# Binding YwiB: a strand, a helix and the side chains between them

The target is YwiB, a beta-barrel protein from Sporomusaceae.

Target sequence: MALNGNTGINGVLITVTGCQRDADGVENIIELFTCGHSYMRNGVHYISYRETEVTGLEGATTLLKVYADYVILIRTGRVEQRQEFRTGKCCSSSYITPYGTMKMGVRTKYLTITRCVETDLVRGVDIEYELEIDGQWQSSNKLAVIVQGDKKNGH

Starting binder sequence: GIRISIDLTRGGASVSVRRSGSSSPTRYRLYVDTREDGDDFVIDLTAFLPDGSTVTLYAELEKDEASVRYFYFIVQQLVFALLREARRRE

Co-folded model of the target and the binder:
Amino acid sequence: MALNGNTGINGVLITVTGCQRDADGVENIIELFTCGHSYMRNGVHYISYRETEVTGLEGATTLLKVYADYVILIRTGRVEQRQEFRTGKCCSSSYITPYGTMKMGVRTKYLTITRCVETDLVRGVDIEYELEIDGQWQSSNKLAVIVQGDKKNGH
Amino acid sequence: GIRISIDLTRGGASVSVRRSGSSSPTRYRLYVDTREDGDDFVIDLTAFLPDGSTVTLYAELEKDEASVRYFYFIVQQLVFALLREARRRE
Repeated sequence: MALNGNTGINGVLITVTGCQRDADGVENIIELFTCGHSYMRNGVHYISYRETEVTGLEGATTLLKVYADYVILIRTGRVEQRQEFRTGKCCSSSYITPYGTMKMGVRTKYLTITRCVETDLVRGVDIEYELEIDGQWQSSNKLAVIVQGDKKNGH
Repeated sequence: GIRISIDLTRGGASVSVRRSGSSSPTRYRLYVDTREDGDDFVIDLTAFLPDGSTVTLYAELEKDEASVRYFYFIVQQLVFALLREARRRE
């Protein structure tokens, strides 16, 4: 029986938009439309989707753990990473690949979590952050994740 | 810059590329291969254009601190470069 903020696993449509401005001032946008999963366990909302080779993340699955006021991004598979995003905080992670390991640092500027009023399920996560690798600033980033396909739509 | 849209909802991967100042996206199929070869990383990229032609990019990177440190960001930049070239040939 599902209790205390547990749900079944729902198939959802996910739009992931990443925007990166690098050291040369070049701004690039990658937008991914994919199917993924959304569910809640012990009051934490989980959103998962597979990454694609086009983004350089071939063979990885991304899981977002969405708490009330922070998010943990977990990548598993060919890339292993656990990255916390919390407004006003610098958080480190190890970014582990077949080719080596990098120390990632993110300084989260803004984090917005949008929830459905009726179900309390996450509809969107928007994160603006500065990215460092091994202590060196790399880029200013925005990540937007939109989740669609709740079963109560239209009621 | 460029905007890349990837749609995996239809049982396969399709890639649409839009350049700043253009409203007309072009659909490509993209092959990306990355591997290690001795002291080098190898990156082998192919974009298949709608008319059946291809644009390719092949890169070898020495395994040094910078290439290891930034490997996946380098791959991403090369994908952007490949797709800019594919767009230019349209």

All structures and effects described here are computed: each change is judged by how a structure prediction model rates the resulting interface, not by a measurement.

## The first strand and the helix

Problem: Binder residue I2 opens the first strand, and Q76 sits on the helix. What happens with I2L + Q76I, which reshapes one greasy side chain and makes a polar one greasy?

Solution: Predicted affinity is essentially unchanged, so the parent sequence stays. Position 2 holds the target through its backbone, with hydrogen bonds to N28 and I29, and L2 keeps both. Q76 has only slight contact with the target's Q20, I30 and T55, while I76 rests firmly against T55. Binder V68 also settles against G100. The small effect at position 2 is plausible because leucine and isoleucine are alike in size and greasiness.

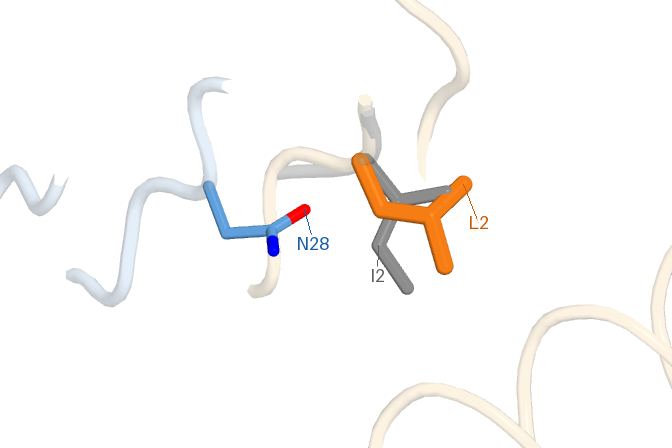
Close-up of I2L beside target residue N28, with the old side chain in gray, the new one in orange and the target in blue. Dashes in these pictures mark polar contacts in a single prediction; the discussion ignores those that don't recur across predictions.

Problem: I4 lies in the middle of the first strand and F80 far along the helix. Can the binder accept I4S + F80M, a small polar residue in one place and a flexible, non-aromatic one in the other?

Solution: This variant scores below the parent sequence, which is kept. In the parent, I4 pairs backbone to backbone with the target's I29 and E31, and the ring of F80 lies against N28 and I30. The model gives no trustworthy placement for the variant, so its new contacts can't be read. Losing greasy bulk at I4 and an aromatic ring at F80 may both matter, but the two changes are not separated.

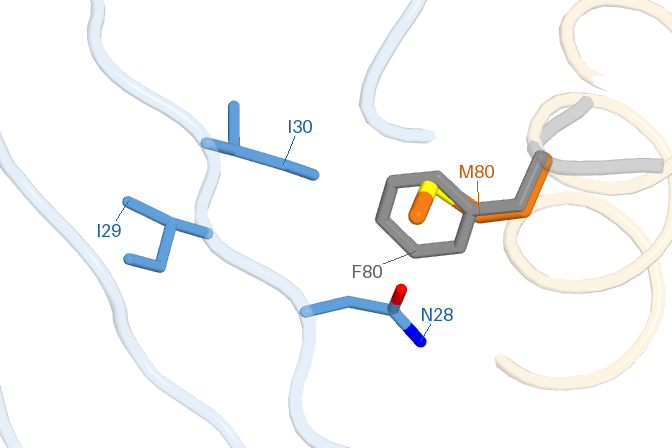
Close-up of F80M, laid onto the earlier design's pose, near target residues N28, I29 and I30.

## The helix near Y99 and the end of the strand

Problem: V68 is a mid-sized residue on the binder's helix. Does the much larger ring of V68F help there?

Solution: The predicted effect is negative, and the parent sequence stands. V68 makes only light contact with the target's Y99 and G100, which might suggest room for something bigger. Yet the predicted pose of F68 is not reliable enough to show what it touches. A plausible reading is that phenylalanine is too bulky for this spot.

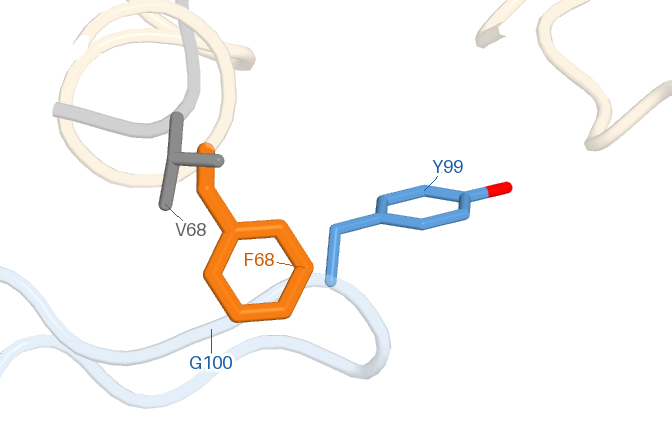
Close-up of V68F near target residues Y99 and G100.

Problem: D7 ends the first strand, T9 follows in the loop, and F71 is on the helix. What does the triple change D7M + T9V + F71W do, removing a charge, removing a hydroxyl and enlarging a ring?

Solution: Predicted binding is weaker, so none of the three is carried forward. Before the change, D7 lies against the target's F33, T9 touches F33, T34 and C35, and F71 sits on Y99. Afterwards the pose is too uncertain to interpret. The variant replaces two polar side chains with greasy ones while also adding bulk on the helix, and any of these could be the cause.

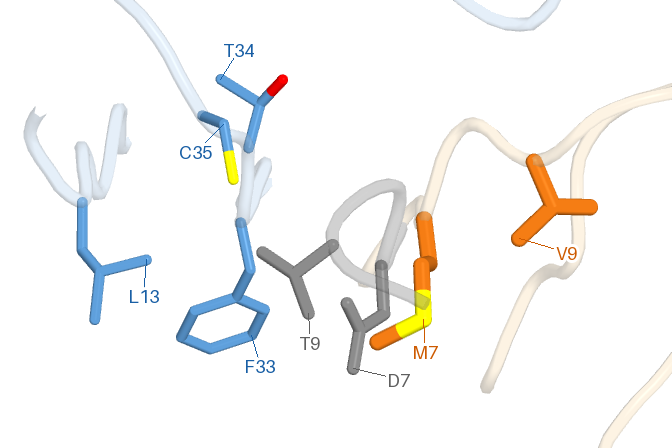
Close-up of T9V and D7M, laid onto the earlier design's pose, near target residues L13, F33, T34 and C35.

## The loop and the strand beside it

Problem: A13 is in a binder loop and has no side chain group that can hydrogen-bond. Is the hydroxyl of A13S worth having?

Solution: The change is predicted to be harmless but no real help, and the parent sequence is unchanged. A13 has no lasting contact with the target, while S13 forms a hydrogen bond to E53. Serine's hydroxyl makes that bond possible, but the contacts don't show why it brings no gain.

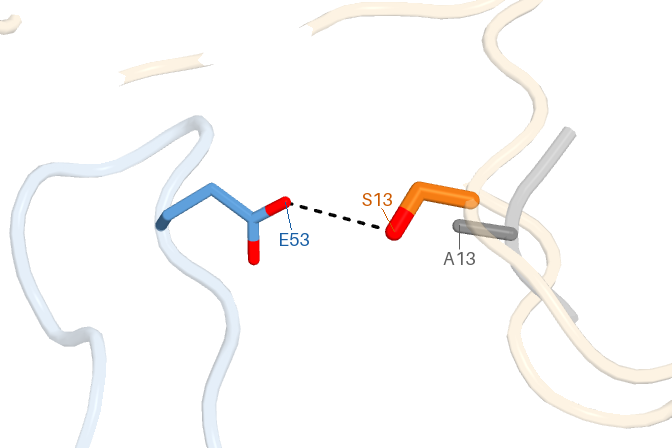
Close-up of A13S near target residue E53.

Problem: L8 sits where the first strand runs into a loop, and S14 begins the second strand. What follows from L8Q + S14D, which makes one position polar and the other charged?

Solution: The variant scores above the parent sequence and replaces it. Q8 keeps what L8 had: contact with the target's L32 and T34, and backbone pairing with F33. It adds side-chain hydrogen bonds to T34 and to the backbone of R50. Position 14 has no steady target contact before or after. The new bonds probably contribute, since glutamine's amide can form them and leucine's side chain cannot, but D14 is not tested apart from Q8.

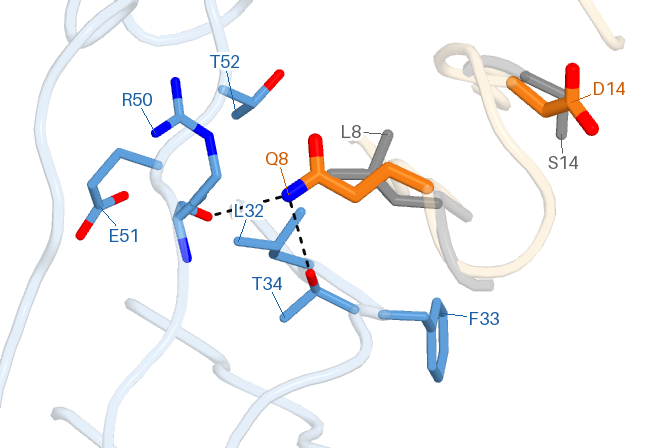
Close-up of L8Q and S14D near target residues L32, F33, T34, R50, E51 and T52.

Problem: With Q8 now in the parent sequence, how does the strand respond to I2D + Q8P, a charge at its start and a rigid proline at its end?

Solution: Predicted affinity falls, and both changes are dropped. The parent has backbone hydrogen bonds from I2 to N28 and I29, along with Q8's contacts to L32, F33, T34 and R50. No dependable pose emerges for the variant. Proline's side chain cannot make the hydrogen bonds that glutamine's does, which may be part of the cost, though the aspartate could be equally to blame.

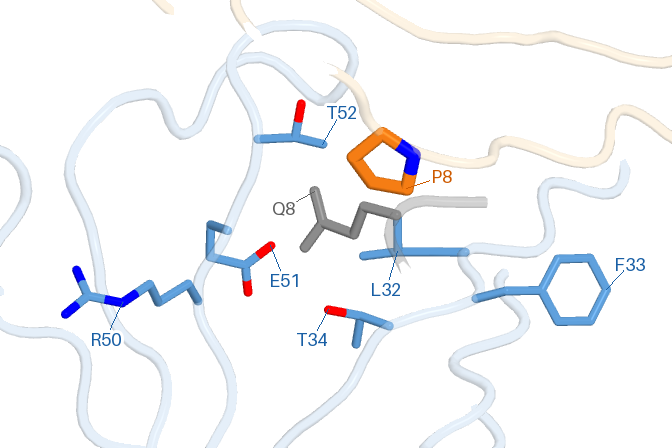
Close-up of Q8P near target residues L32, F33, T34, R50, E51 and T52.

Problem: S5 is a small polar residue inside the first strand. Is S5I, greasy and larger, a better fit?

Solution: There is no clear predicted difference, and the parent sequence keeps its serine. S5 hydrogen-bonds to the target's E31. I5 gives that up and lies against F33 instead, while I2 loses its backbone hydrogen bond to N28. A fair inference is that greasy contact gained and polar contact lost roughly cancel.

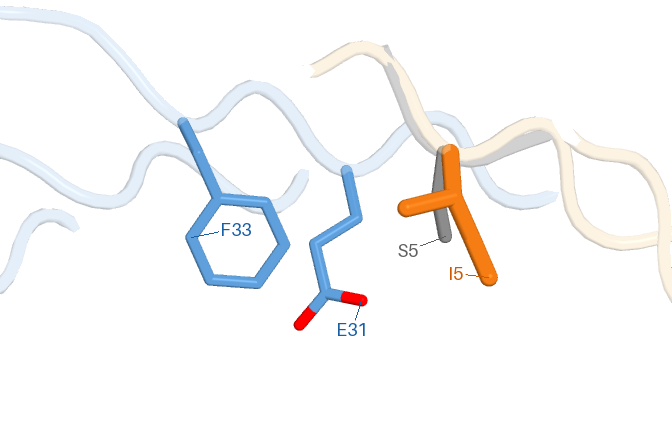
Close-up of S5I near target residues E31 and F33.

## The Y99 patch and the loop at G56

Problem: F41 is an aromatic residue on the binder's fourth strand. What does a single added hydroxyl do in F41Y?

Solution: Predicted binding is much stronger, and Y41 enters the parent sequence. The direct contact looks the same, with either ring resting on the target's Y99. The differences are nearby: binder R69 now reaches G100 and Y72 hydrogen-bonds to R78, while E36 loses its contact with Y99. Tyrosine keeps the aromatic ring and adds polarity, but these contacts don't fully explain so large an effect.

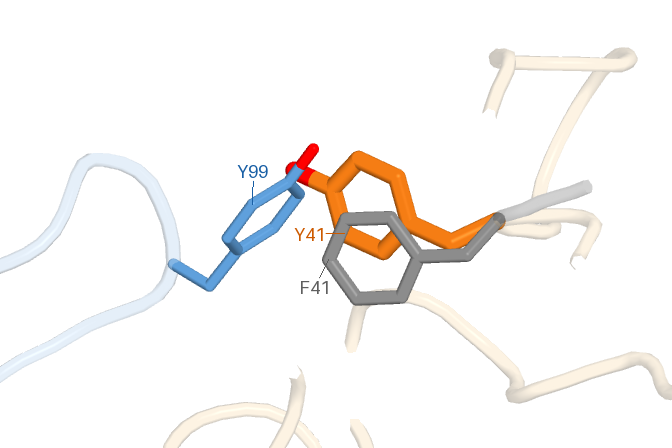
Close-up of F41Y near target residue Y99.

Problem: V75 is on the helix, facing a target loop. Does V75I, one carbon larger, fill the space better?

Solution: It is predicted to be very harmful, and valine stays. V75 only grazes the target's G56, whereas I75 sits closely against it. More contact therefore comes with a far lower score, and nothing in the contacts explains why.

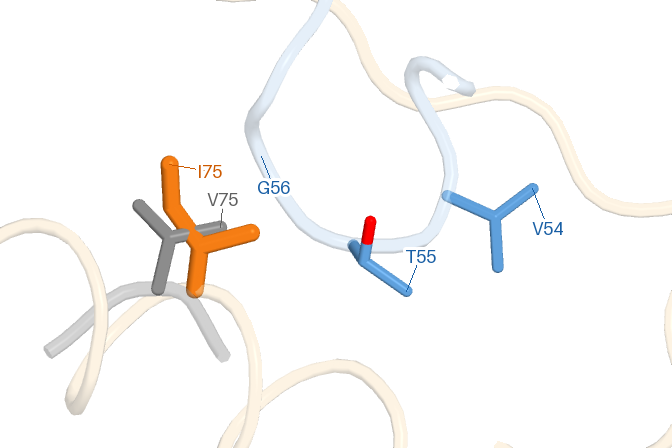
Close-up of V75I near target residues V54, T55 and G56.

## V68 and its neighbors

Problem: D7 ends the first strand, while V68 and Y70 are close together on the helix. How does the binder take D7H + V68A + Y70L, which removes a charge, some bulk and an aromatic ring?

Solution: The variant scores far below the parent sequence, which remains. Y70 touches the target's M102, I133 and D134 and hydrogen-bonds to D134; L70 keeps only faint contact with M102 and I133. H7 still meets F33 and A68 still meets Y99, but binder T9 loses F33, T34 and C35. New contacts from R3 to E31, V32 to E53 and E36 to Y99 don't make up for this. Leucine has no hydroxyl to bond with D134, a likely part of the loss, but three changes arrive together.

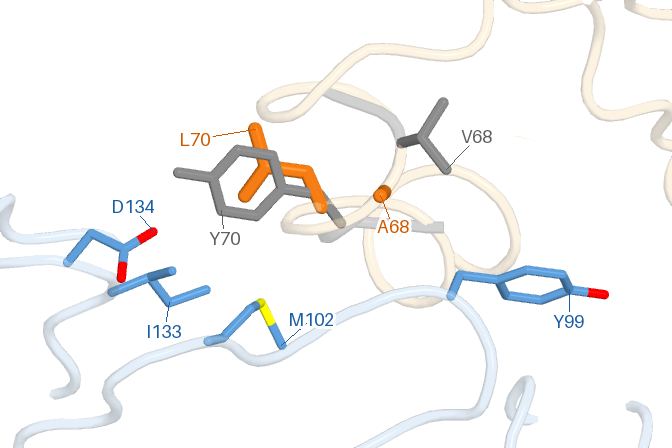
Close-up of Y70L and V68A near target residues Y99, M102, I133 and D134.

Problem: What does V68A do alone, trimming the helix side chain to a single methyl group?

Solution: Predicted affinity drops sharply, and V68 is retained. A68 still touches the target's Y99, so the direct contact appears to survive. Around it, R69 loses G100 and F73 loses M104, while E36 gains Y99. Alanine's smaller size may leave this part of the helix less well supported. The result also shows that V68A can be costly without D7H or Y70L.

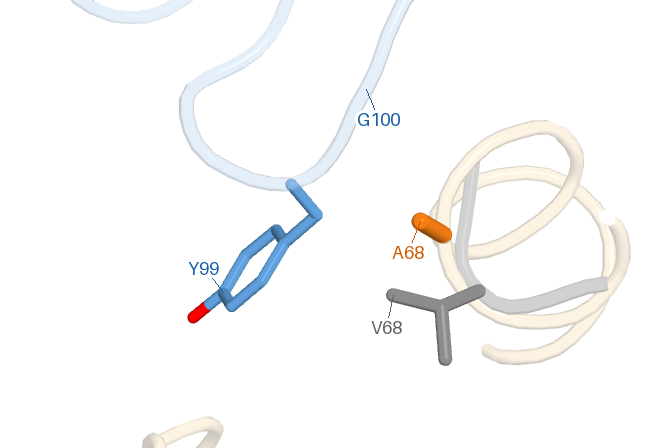
Close-up of V68A near target residues Y99 and G100.

Problem: I6 is in the first strand, facing the target. Does I6V + V68A, trimming both strand and helix, fare any differently?

Solution: No, the predicted effect is again strongly negative, and neither change is kept. V6 preserves backbone pairing with the target's E31 and F33 and contact with L32 and V54, but loses T52. A68 still meets Y99, while R69 loses G100, F73 loses M104 and Q76 loses I30. Since V68A alone does as badly, the smaller side chain at 68 could account for the drop, and I6V can't be judged from this variant.

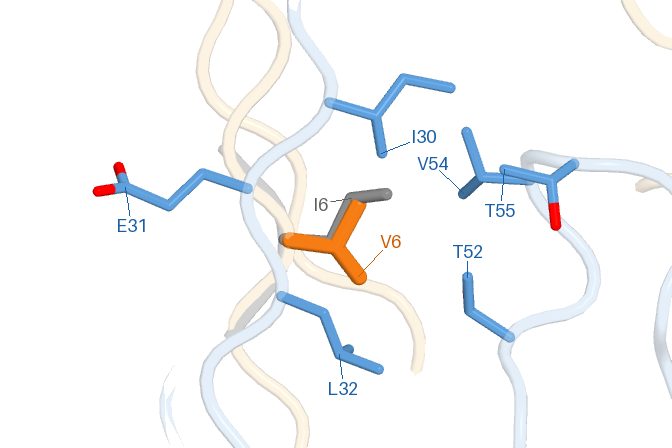
Close-up of I6V near target residues I30, E31, L32, T52, V54 and T55.

## The strand's start and the V54 loop

Problem: G1 precedes the first strand, S5 is within it, and Y31 is on the third strand. What comes of G1S + S5I + Y31V?

Solution: Predicted binding improves, and all three changes join the parent sequence. S1 sits against the target's E27, where G1 has only passing contact with V26, E27 and N28. I5 trades the hydrogen bond to E31 for contact with F33, and position 31 has no steady target contact either way. On the helix, F80 gains I29 and the side chain of R84 hydrogen-bonds to the backbone of E27. I2 loses its backbone pairing with I29, and F73 loses M104. S5I alone is neutral in an earlier parent, so the gain probably depends on G1S, Y31V or the combination.

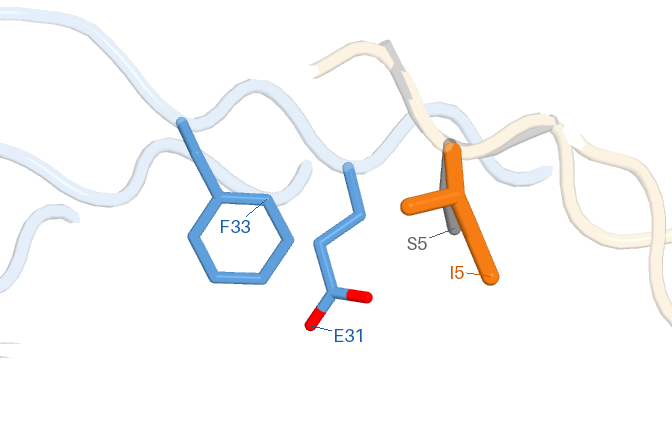
Close-up of S5I near target residues E31 and F33.

Problem: A13 is in a loop, L30 on the third strand and F73 on the helix. Do the larger A13M and L30Y, joined by the smaller F73V, improve the fit?

Solution: A13M + L30Y + F73V scores far below the parent sequence and is rejected. Locally, contact increases: M13 touches the target's T52, E53 and V54, Y30 stays on V54 and hydrogen-bonds to its backbone, and V73 reaches M102. Elsewhere on the helix, Q76 loses I30, F80 loses I29 and R84 loses its bond to E27. The added bulk at 13 and 30 may disturb the helix's fit, but the changes are not tested singly.

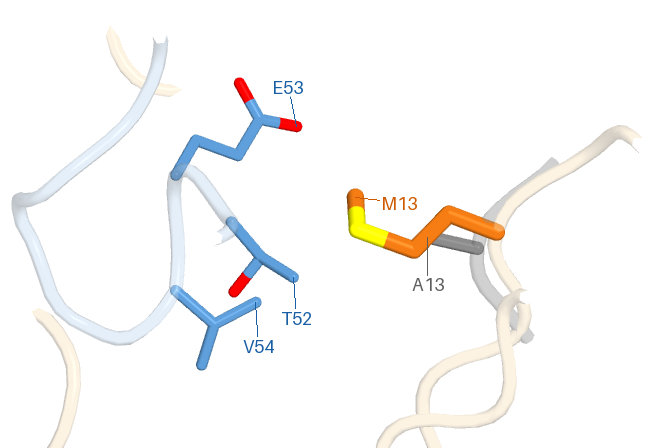
Close-up of A13M near target residues T52, E53 and V54.

## The D134 corner and the helix face

Problem: D7 ends the first strand, and R69 is a positively charged helix residue. Can the binder do without both charges in D7H + R69I?

Solution: The change is predicted to be severely harmful, so D7 and R69 remain. R69 forms a salt bridge with the target's D134; I69 keeps contact with G100 but, being uncharged, cannot replace that bridge. H7 still touches F33, yet T9 loses F33, T34 and C35, as it does in the other D7H variant. The lost charge pair is a likely contributor, with D7H's share unresolved.

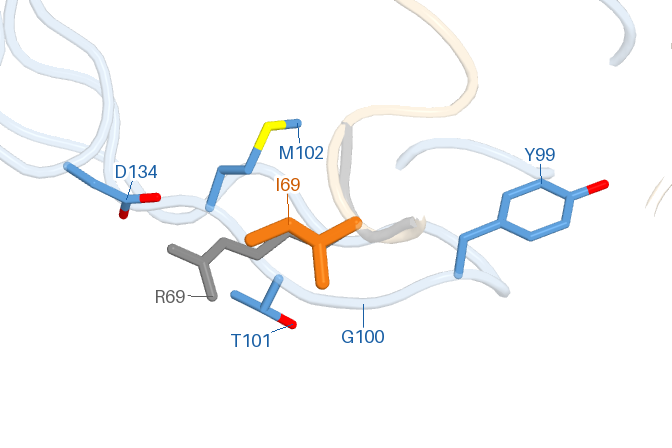
Close-up of R69I near target residues Y99, G100, T101, M102 and D134.

Problem: The parent sequence now carries S1, I5 and V31. Does that make V68A tolerable?

Solution: Predicted binding is still weaker, and valine stays once more. V68 rests on the target's Y99, while A68 has only marginal contact with Y99 and G100. R69 also loses G100, and Q76 loses I30. The smaller side chain again seems to fill this spot poorly.

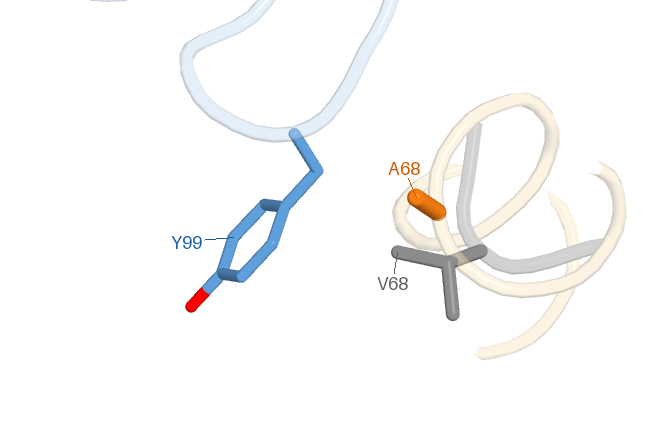
Close-up of V68A near target residue Y99.

Problem: I6 is on the strand and V75 on the helix. What is the effect of I6V + V75I, which shrinks one side chain and enlarges the other?

Solution: The prediction is close to neutral, and the parent sequence is left as it is. V6 keeps every contact of I6: backbone pairing with the target's E31 and F33, and touches on L32, T52 and V54. V75 has faint contact with T55 and G56, and I75 with G56 alone. V75I is very harmful by itself in an earlier parent, so its effect seems to depend on the surrounding sequence, perhaps on V6 or on the changes adopted since. The contacts don't say which.

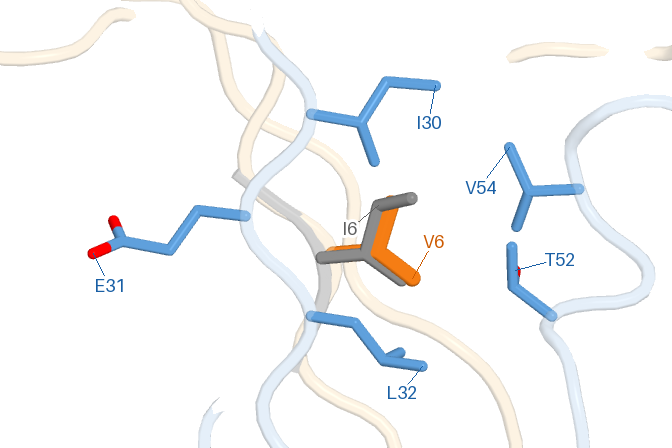
Close-up of I6V near target residues I30, E31, L32, T52 and V54.

## The whole interface

The best design carries G1S, S5I, L8Q, S14D, Y31V and F41Y, and its predicted affinity is far above that of the starting sequence.

Final binder sequence: SIRIIIDQTRGGADVSVRRSGSSSPTRYRLVVDTREDGDDYVIDLTAFLPDGSTVTLYAELEKDEASVRYFYFIVQQLVFALLREARRRE

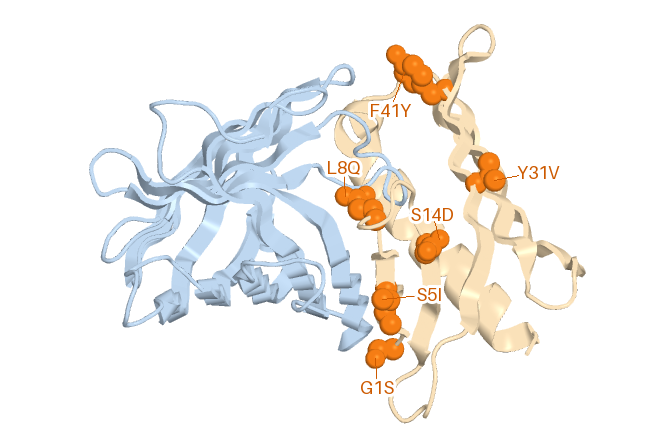
The whole final complex, with the target in pale blue, the binder in pale orange and the side chains that differ from the start as orange spheres.

## What this target wants from a binder

The predictions favor a binder that adds a strand alongside target residues I29 to F33 and lays a helix across Y99, G100 and D134.

On the strand, I4, I6 and Q8 supply backbone pairing. Position 6 seems to accept valine as well as isoleucine, at least alongside V75I. Position 5 takes serine or isoleucine with little difference when changed alone. At position 8, a side chain that can hydrogen-bond to T34 and the backbone of R50 looks useful, though Q8 gains its place together with D14. D7 is best left alone: every variant that replaces it scores worse, but always with other changes present.

On the helix, position 68 wants a mid-sized greasy residue. Phenylalanine scores worse, and so does alanine in every variant that carries it. R69 offers a positive charge to D134, and Y70 combines an aromatic ring with a hydrogen bond to the same residue; losing either coincides with a large predicted drop, though never in isolation. F71, Y72 and, from the fourth strand, Y41 gather around Y99, where aromatic side chains suit the surface. Tyrosine at 41 has the clearest support, as a single change with a large predicted benefit. Farther along, F80 and R84 reach the N28 end of the target's strand.

What to avoid is resizing V68, giving up the charge at R69, or putting proline at position 8, with the last two known only from combined changes. Extra contact is also a poor guide by itself: V75I and A13M + L30Y + F73V both touch more of the target locally, and both score far worse. V75I is nearly neutral beside I6V in the later parent, so a change is best judged again whenever the sequence around it moves.